Student: The target is human F-BAR domain only protein 1 (FCHO1).

Target sequence: MSYFGEHFWGEKNHGFEVLYHSVKQGPISTKELADFIRERATIEETYSKAMAKLSKLASNGTPMGTFAPLWEVFRVSSDKLALCHLELTRKLQDLIKDVLRYGEEQLKTHKKCKEEVVSTLDAVQVLSGVSQLLPKSRENYLNRCMDQERLRRESTSQKEMDKAETKTKKAAESLRRSVEKYNSARADFEQKMLDSALRFQAMEETHLRHMKALLGSYAHSVEDTHVQIGQVHEEFKQNIENVSVEML

Starting minibinder sequence: SPDKITELKNLIRKLEDILNQAREGNPRTLFDALRKVAELEHLIIDAAEQTGDEDAIFKALDALYQAIRAVSELRDKLNG

The predicted pose of the binder on its target:
């Protein structure tokens, strides 16, 4: 028996319904991540375009005189900043493709899971049928035993005694078959539930692993861009220092 | 449908109530509860399938599995 099967039914505070609800949230959360990253990419693109326009206007602006070398340093730095945000936009757009690709794989797995539910429902229907029959079969057997005992006490004819014995034997056989059917149906249903629970757990583990990797990629892309922005600003400060006031 | 989902929830609640009462009752009460559980299992399955709602079907499957485990616990209590 796997670790999940051993702990799902007896030792941990989680149920099949809770696990299923978590699994169902997976495709929803994947879509929400894609939407979030898409909006972030739009923000970065808007920033990039606005900064690029500002730099272009600076190129067409007022004559700068002796300030011109410093103005050019400022304009070039502004262009480089716009490019940093454009590059982040492109990285985020590529990441959205990865999120959507995972989402398609995820939906295929969820479709297979839905098909397995049909098999589990069939097993439950069989169990329901035999569960209703078992108490009736037991009661019928007990009643036949009581009838046989009553007739024995009443000193009834051998013909009547033989008839009652036959009814009791038939009821005993029917009860034995009902017990066997119940045990078989119960075992089949329990196995199907175990298999479904293991599949749901595997789906949740796969989902968390993929979501962690996707968020990690997002974090790396943002971090790399911030490092590049810092380098642009350091170059800007150094280029300011390189412009001599004596020559101005 | 909303009506069938409400019916299913009510049936599951009845099942849970019967099992909880059976855990606290005497052996005669346990036997009657187990008989009622068997009757409710059929109704719960039928109601769940009629909803056409995947969430409702899995809720019913979970409830039925918990009922099977509870029956096993109650039978152990009767034997102990």
């Amino acid at each position: 028996m796997s670790y999940f099967g051993e702990h799902f039914w007896g030792e941990k505070n989680h149920g099949f319904e809770v696990l299923y609800h978590s699994v169902k949230q997976g495709p929803i959360s994947t879509k929400e991540l894609a939407d979030f990253i898409r909006e972030r990419a739009t923000i970065e693109e808007t920033y990039s375009k606005a900064m690029a326009k500002l730099s272009k206007l600076a190129s067409n602006g007022t004559p700068m005189g002796t300030f011109a070398p410093l103005w050019e340093v400022f304009r070039v730095s502004s262009d480089k900043l716009a490019l940093c945000h454009l590059e982040l936009t492109r990285k985020l757009q590529d990441l959205i493709k990865d999120v959507l690709r995972y989402g398609e794989e995820q939906l295929k797995t969820h479709k297979k899971c839905k098909e397995e539910v049909v098999s589990t429902l069939d097993a439950v229907q069989v169990l329901s049928g035999v569960s209703q029959l078992l108490p009736k079969s037991r009661e019928n057997y007990l009643n036949r035993c009581m009838d046989q005992e009553r007739l024995r006490r009443e000193s009834t004819s051998q013909k009547e005694m033989d008839k009652a014995e036959t009814k009791t034997k038939k009821a005993a056989e029917s009860l034995r078959r009902s017990v066997e059917k119940y045990n078989s149906a119960r075992a089949d249903f329990e196995q199907k539930m175990l298999d479904s629970a293991l599949r749901f757990q595997a789906m949740e583990e796969t989902h968390l692993r993929h979501m962690k990797a996707l968020l990690g990629s997002y974090a790396h892309s943002v971090e790399d861009t911030h490092v590049q922005i810092g380098q642009v600003h350091e170059e800007f400060k150094q280029n300011i220092e390189n412009v001599s006031v004596e020559m101005l | 449908s909303p009506d069938k989902i409400t019916e299913l929830k009510n049936l599951i609640r009845k099942l849970e109530d019967i099992l909880n009462q059976a855990r606290e009752g005497n052996p005669r009460t346990l036997f009657d509860a187990l008989r009622k559980v068997a009757e409710l299992e059929h109704l719960i399955i039928d109601a769940a399938e009629q909803t056409g709602d995947e969430d409702a079907i899995f809720k019913a499957l979970d409830a039925l599995y918990q009922a099977i485990r509870a029956v096993s616990e109650l039978r152990d209590k009767l034997n102990g």

Tutor: All structures and outcomes here are computed rather than measured, so real binding may differ.

Student: The first step makes H42E in the binder's helix 2, with F58L and Y65F in helix 3. The start has no reliable pose, so their original contacts are unknown. I need a binder at least as good. Does this clear that bar?

Tutor: It matches the start, but only in being predicted equally poor. It still has no dependable placement, and the start remains the working design.

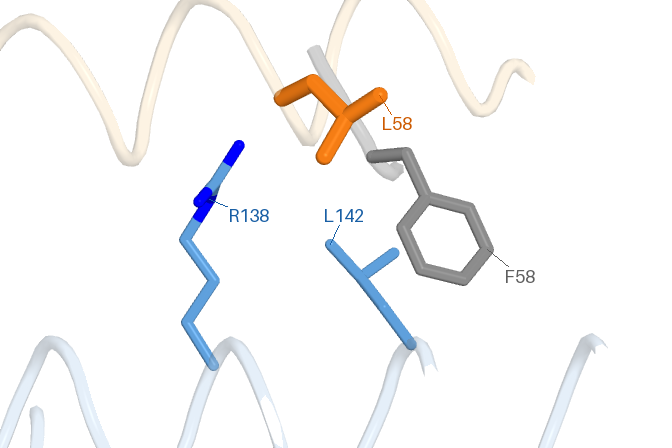
Binder mutation F58L near target R138 and L142, with the old binder laid onto the new pose, the old side chain gray, the new one orange and target residues blue. Throughout, dashed lines are the polar contacts of just the one model drawn; the description keeps to bonds found in a majority of the models.

Student: Next come F31W, I45L and A48L in helix 2, again with no known contacts. Does this variant bind more tightly?

Tutor: No, it is predicted to bind just as poorly. These bulkier side chains leave the pose unresolved and are dropped.

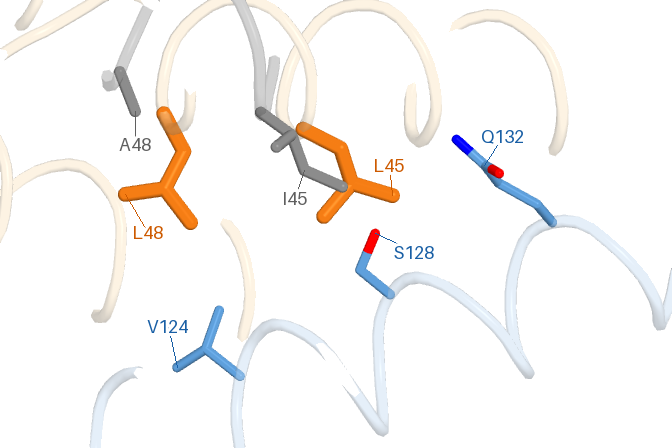
Binder mutations I45L and A48L, overlaid in the new pose, with target V124, S128 and Q132.

Student: Give me a call on E49H, which replaces a helix 2 glutamate whose partners are unknown: keep, cut, or indifferent?

Tutor: Keep; predicted binding improves, and E49H enters the working design. Removing a negative charge may help, but the pose is too uncertain for contacts to explain it.

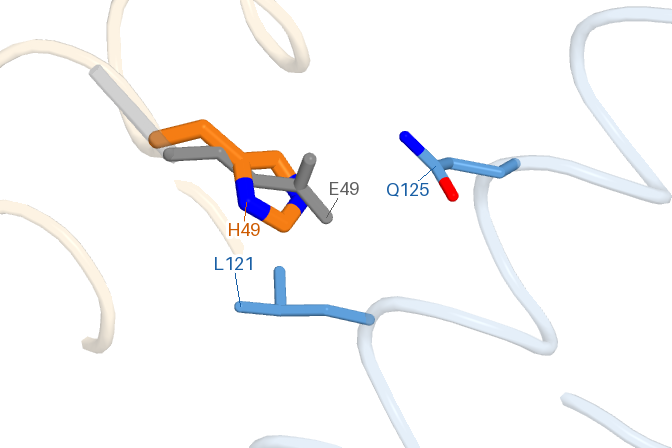
Binder mutation E49H with target L121 and Q125.

Student: Binder Y65 still has no trustworthy contacts. Does Y65F alone tend to improve or spoil binding?

Tutor: It seems to do neither in the prediction. Removing the hydroxyl doesn't settle the pose, so Y65 stays.

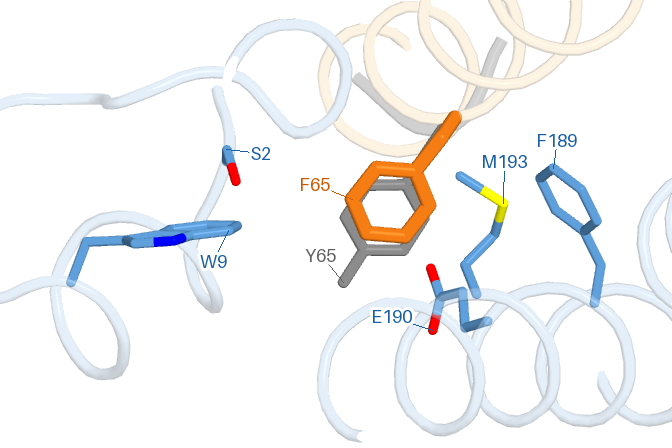
Binder mutation Y65F with target S2, W9, F189, E190 and M193.

Student: What is the expected outcome of F31W, H49E and F58M together, with the old contacts still unknown?

Tutor: Probably diminished binding, so none is kept. Undoing the helpful E49H is a plausible cause, but the mutations aren't separated, and there is no credible pose to consult.

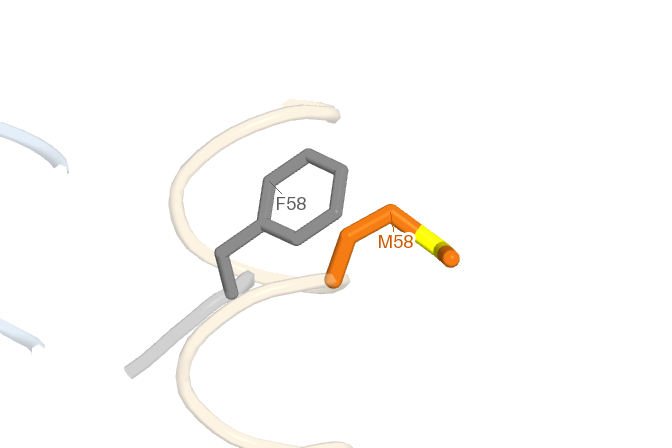
Binder mutation F58M, overlaid in the new pose, with no target residue close enough to draw.

Student: Take A38H and H42T in helix 2 with D55M in helix 3, none with established partners. Which way does binding move?

Tutor: Neither way, as modelled. The placement stays doubtful, and the working design is unchanged.

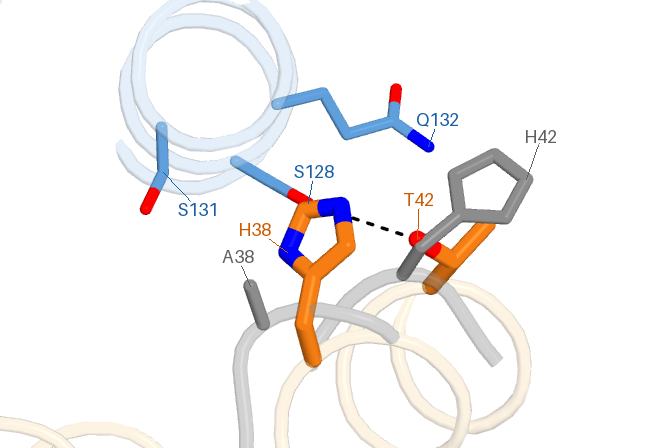
Binder mutations A38H and H42T with target S128, S131 and Q132.

Student: Now F58M comes alone, replacing a phenylalanine with no clear place on the target. Is it at least as good as the working design?

Tutor: Yes, it is predicted to surpass it, and it is kept. A credible pose emerges, with binder M58 nestled against target F16, Y20, V117 and F200. Flexible methionine may fit this hydrophobic patch better than a rigid ring does. The earlier variants with methionine or leucine here carried other mutations, which could have masked a benefit.

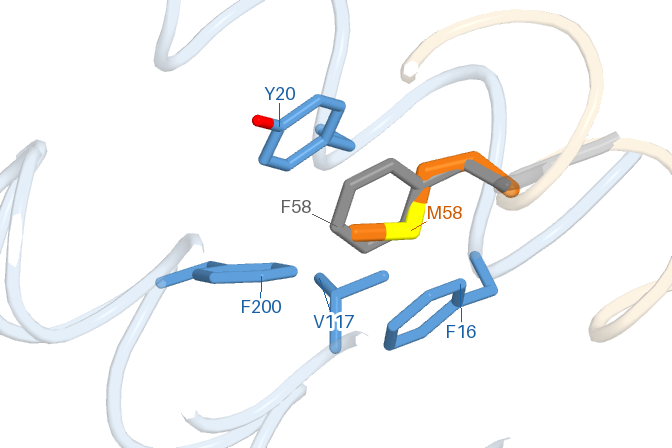
Binder mutation F58M with target F16, Y20, V117 and F200.

Student: Next are R35E and Y65F. Binder R35, in helix 2, rests on target P135, while Y65 lies against target W9, F189, E190 and M193. Does the pair tighten binding?

Tutor: No, predicted binding is about as tight, so neither is adopted. Binder E35 grazes target R138, and F65 keeps the tyrosine's neighbors while adding target F8. Elsewhere, binder R23 gains a salt bridge to target E11, but binder L64 leaves target V124 and binder R75 nears the like-charged target R186. Gains and losses may cancel.

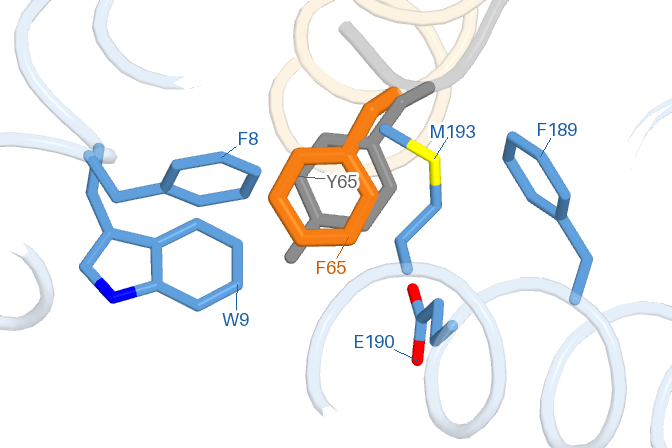
Binder mutation Y65F with target F8, W9, F189, E190 and M193.

Student: Suppose H42E accompanies R35E and Y65F. Binder H42 has a backbone hydrogen bond to target S128 and leans on Q132. Keep, cut, or indifferent?

Tutor: Keep all three; predicted binding improves greatly. Binder E42 hydrogen bonds to target Q132, and its neighbor E41 now meets target L127 and S128 and hydrogen bonds to S131. Binder F65 adds target L194, while binder E35 and H49 have no lasting contact and M58 loses target F200.

Only H42E distinguishes this from the previous step, so it makes the difference in this background. It probably helps seat helix 2 against these polar side chains. Whether it needs the other two mutations is untested.

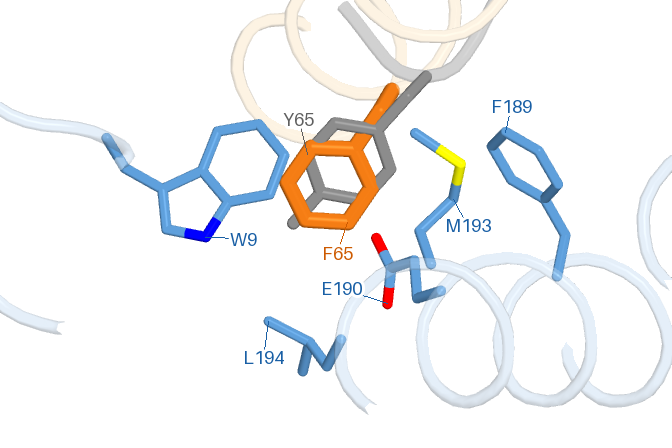
Binder mutation Y65F with target W9, F189, E190, M193 and L194.

Student: D32K and H49L change helix 2 residues that make no consistent target contact. Do they tend to improve or spoil binding?

Tutor: They are predicted to spoil it badly and are discarded. The pose becomes unreliable, so contacts can't tell us whether the charge reversal, the leucine or both are responsible.

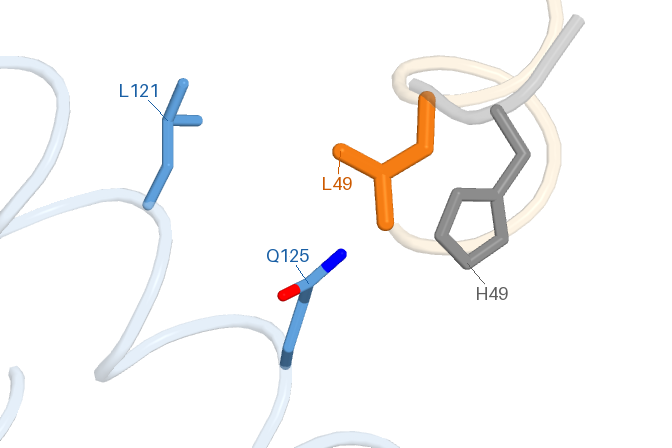
Binder mutation H49L, overlaid in the new pose, with target L121 and Q125.

Student: What should I expect from pairing H49L with F31W? Binder F31 only brushes target R138.

Tutor: Probably much weaker binding, so both are dropped. The binder shifts: W31 finds no stable partner, and L49 just skims target L121 and Q125. Binder L19, N20 and R23 reach target W9, but binder E41 loses target L127, S128 and S131, which may explain the decline. H49L is suspect in both steps, though never tested alone.

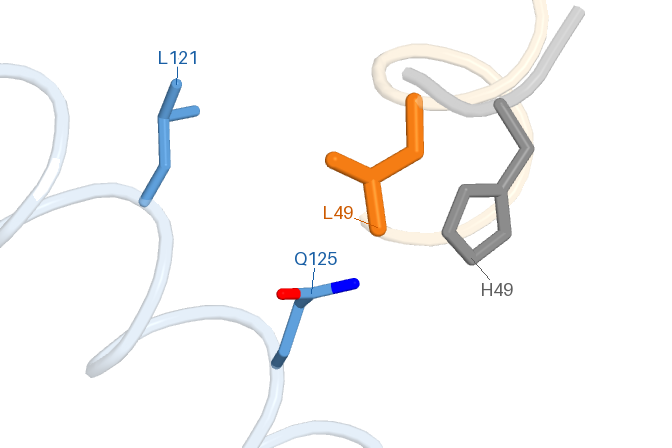
Binder mutation H49L, overlaid in this variant's pose, beside target L121 and Q125.

Student: E41M replaces the binder glutamate that sits against target L127 and S128 and hydrogen bonds to S131. In which direction does binding go?

Tutor: Sharply downward in the prediction, so E41 stays. M41 hardly reaches target S128, and binder E42 trades target Q132 for Q125 and S128. Binder A48 and L64 lose their packing with target L121 and F189, respectively. Methionine cannot replace the carboxylate's hydrogen bond, which likely helps align the wider interface.

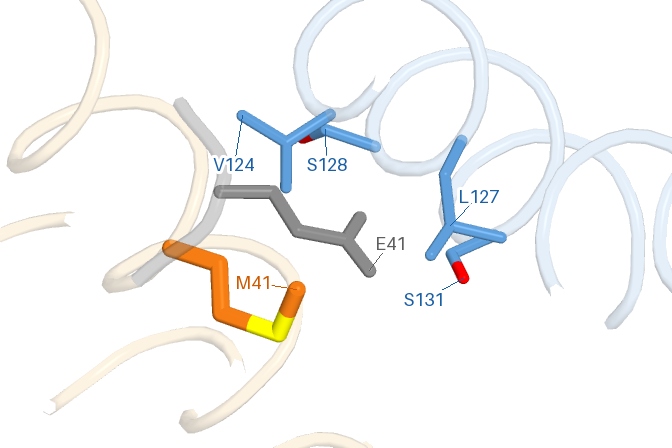
Binder mutation E41M with target V124, L127, S128 and S131.

Student: Consider E42L with D55R. Binder E42 hydrogen bonds to target Q132, and binder D55 forms a salt bridge with target K24. Does this at least match the working design?

Tutor: No, it is predicted to fall far short and is rejected. No dependable pose remains. Leucine's side chain cannot hydrogen bond, and arginine would bring a positive charge toward a lysine, so either could contribute.

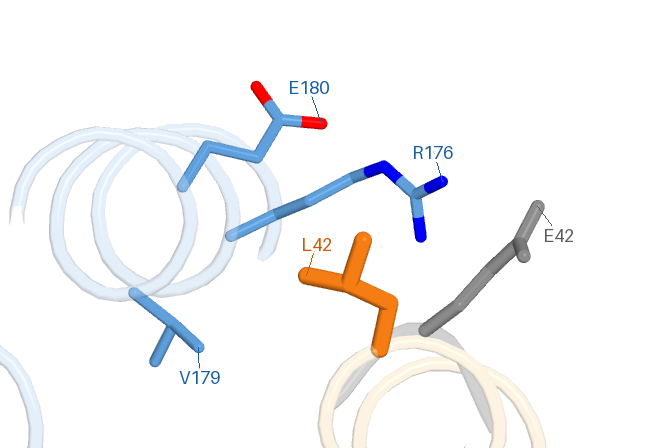
Binder mutation E42L, overlaid in the new pose, with target R176, V179 and E180.

Student: R28E reverses a helix 2 charge that has no regular partner on the target. Does it bind more tightly?

Tutor: No, about as tightly in the model, so R28 stays. E28 also makes no lasting contact, which may explain the tolerance. Binder D62 and F65 pick up target F8, while D62 loses its hydrogen bond to the backbone of target F16 and binder D55 nears the like-charged target E17.

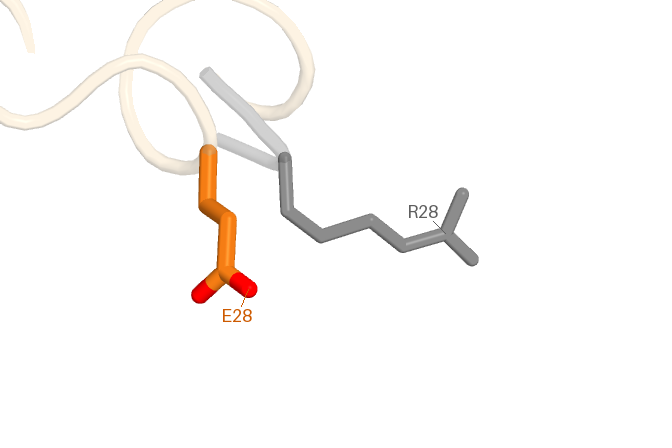
Binder mutation R28E, with no target residue close enough to draw.

Student: Which design is best overall?

Tutor: The one carrying R35E, H42E, E49H, F58M and Y65F. It has a confidently modelled interface and is predicted to bind far better than the start.

Final sequence: SPDKITELKNLIRKLEDILNQAREGNPRTLFDALEKVAELEELIIDAAHQTGDEDAIMKALDALFQAIRAVSELRDKLNG

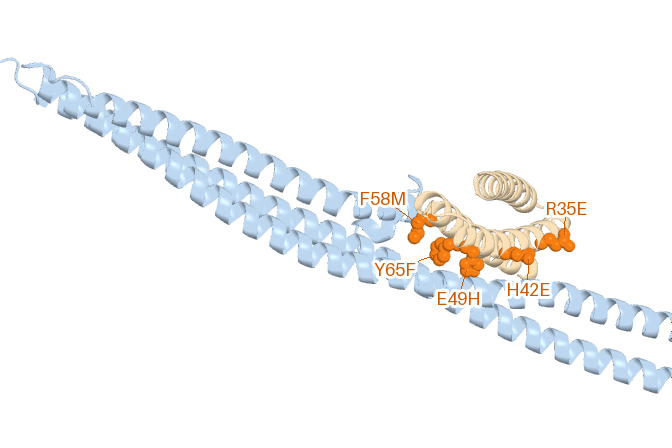
The whole final complex, with the target pale blue, the binder pale orange and side chains that differ from the start as orange spheres.

Student: What does this target want from a binder?

Tutor: The predictions favor a hydrophobic face on helix 3, with flexible methionine at 58 against target F16, Y20 and V117, and an aromatic ring at 65 against target W9, F189 and M193. Binder L61, L64 and I68 extend that face, though none was varied. Alongside it, binder E54 and D62 hydrogen bond to target Y20 and the F16 backbone, and binder D55 pairs with target K24.

On helix 2, they favor glutamates at 41 and 42 to hydrogen bond with target S131 and Q132, while binder I45 and A48 cover target L121. Histidine at 49 is worth retaining, although contacts don't explain its benefit.

They disfavor methionine at 41. Leucine at 42 or 49, tryptophan at 31 and positive charges at 32 or 55 also look risky, though that evidence comes only from combined mutations.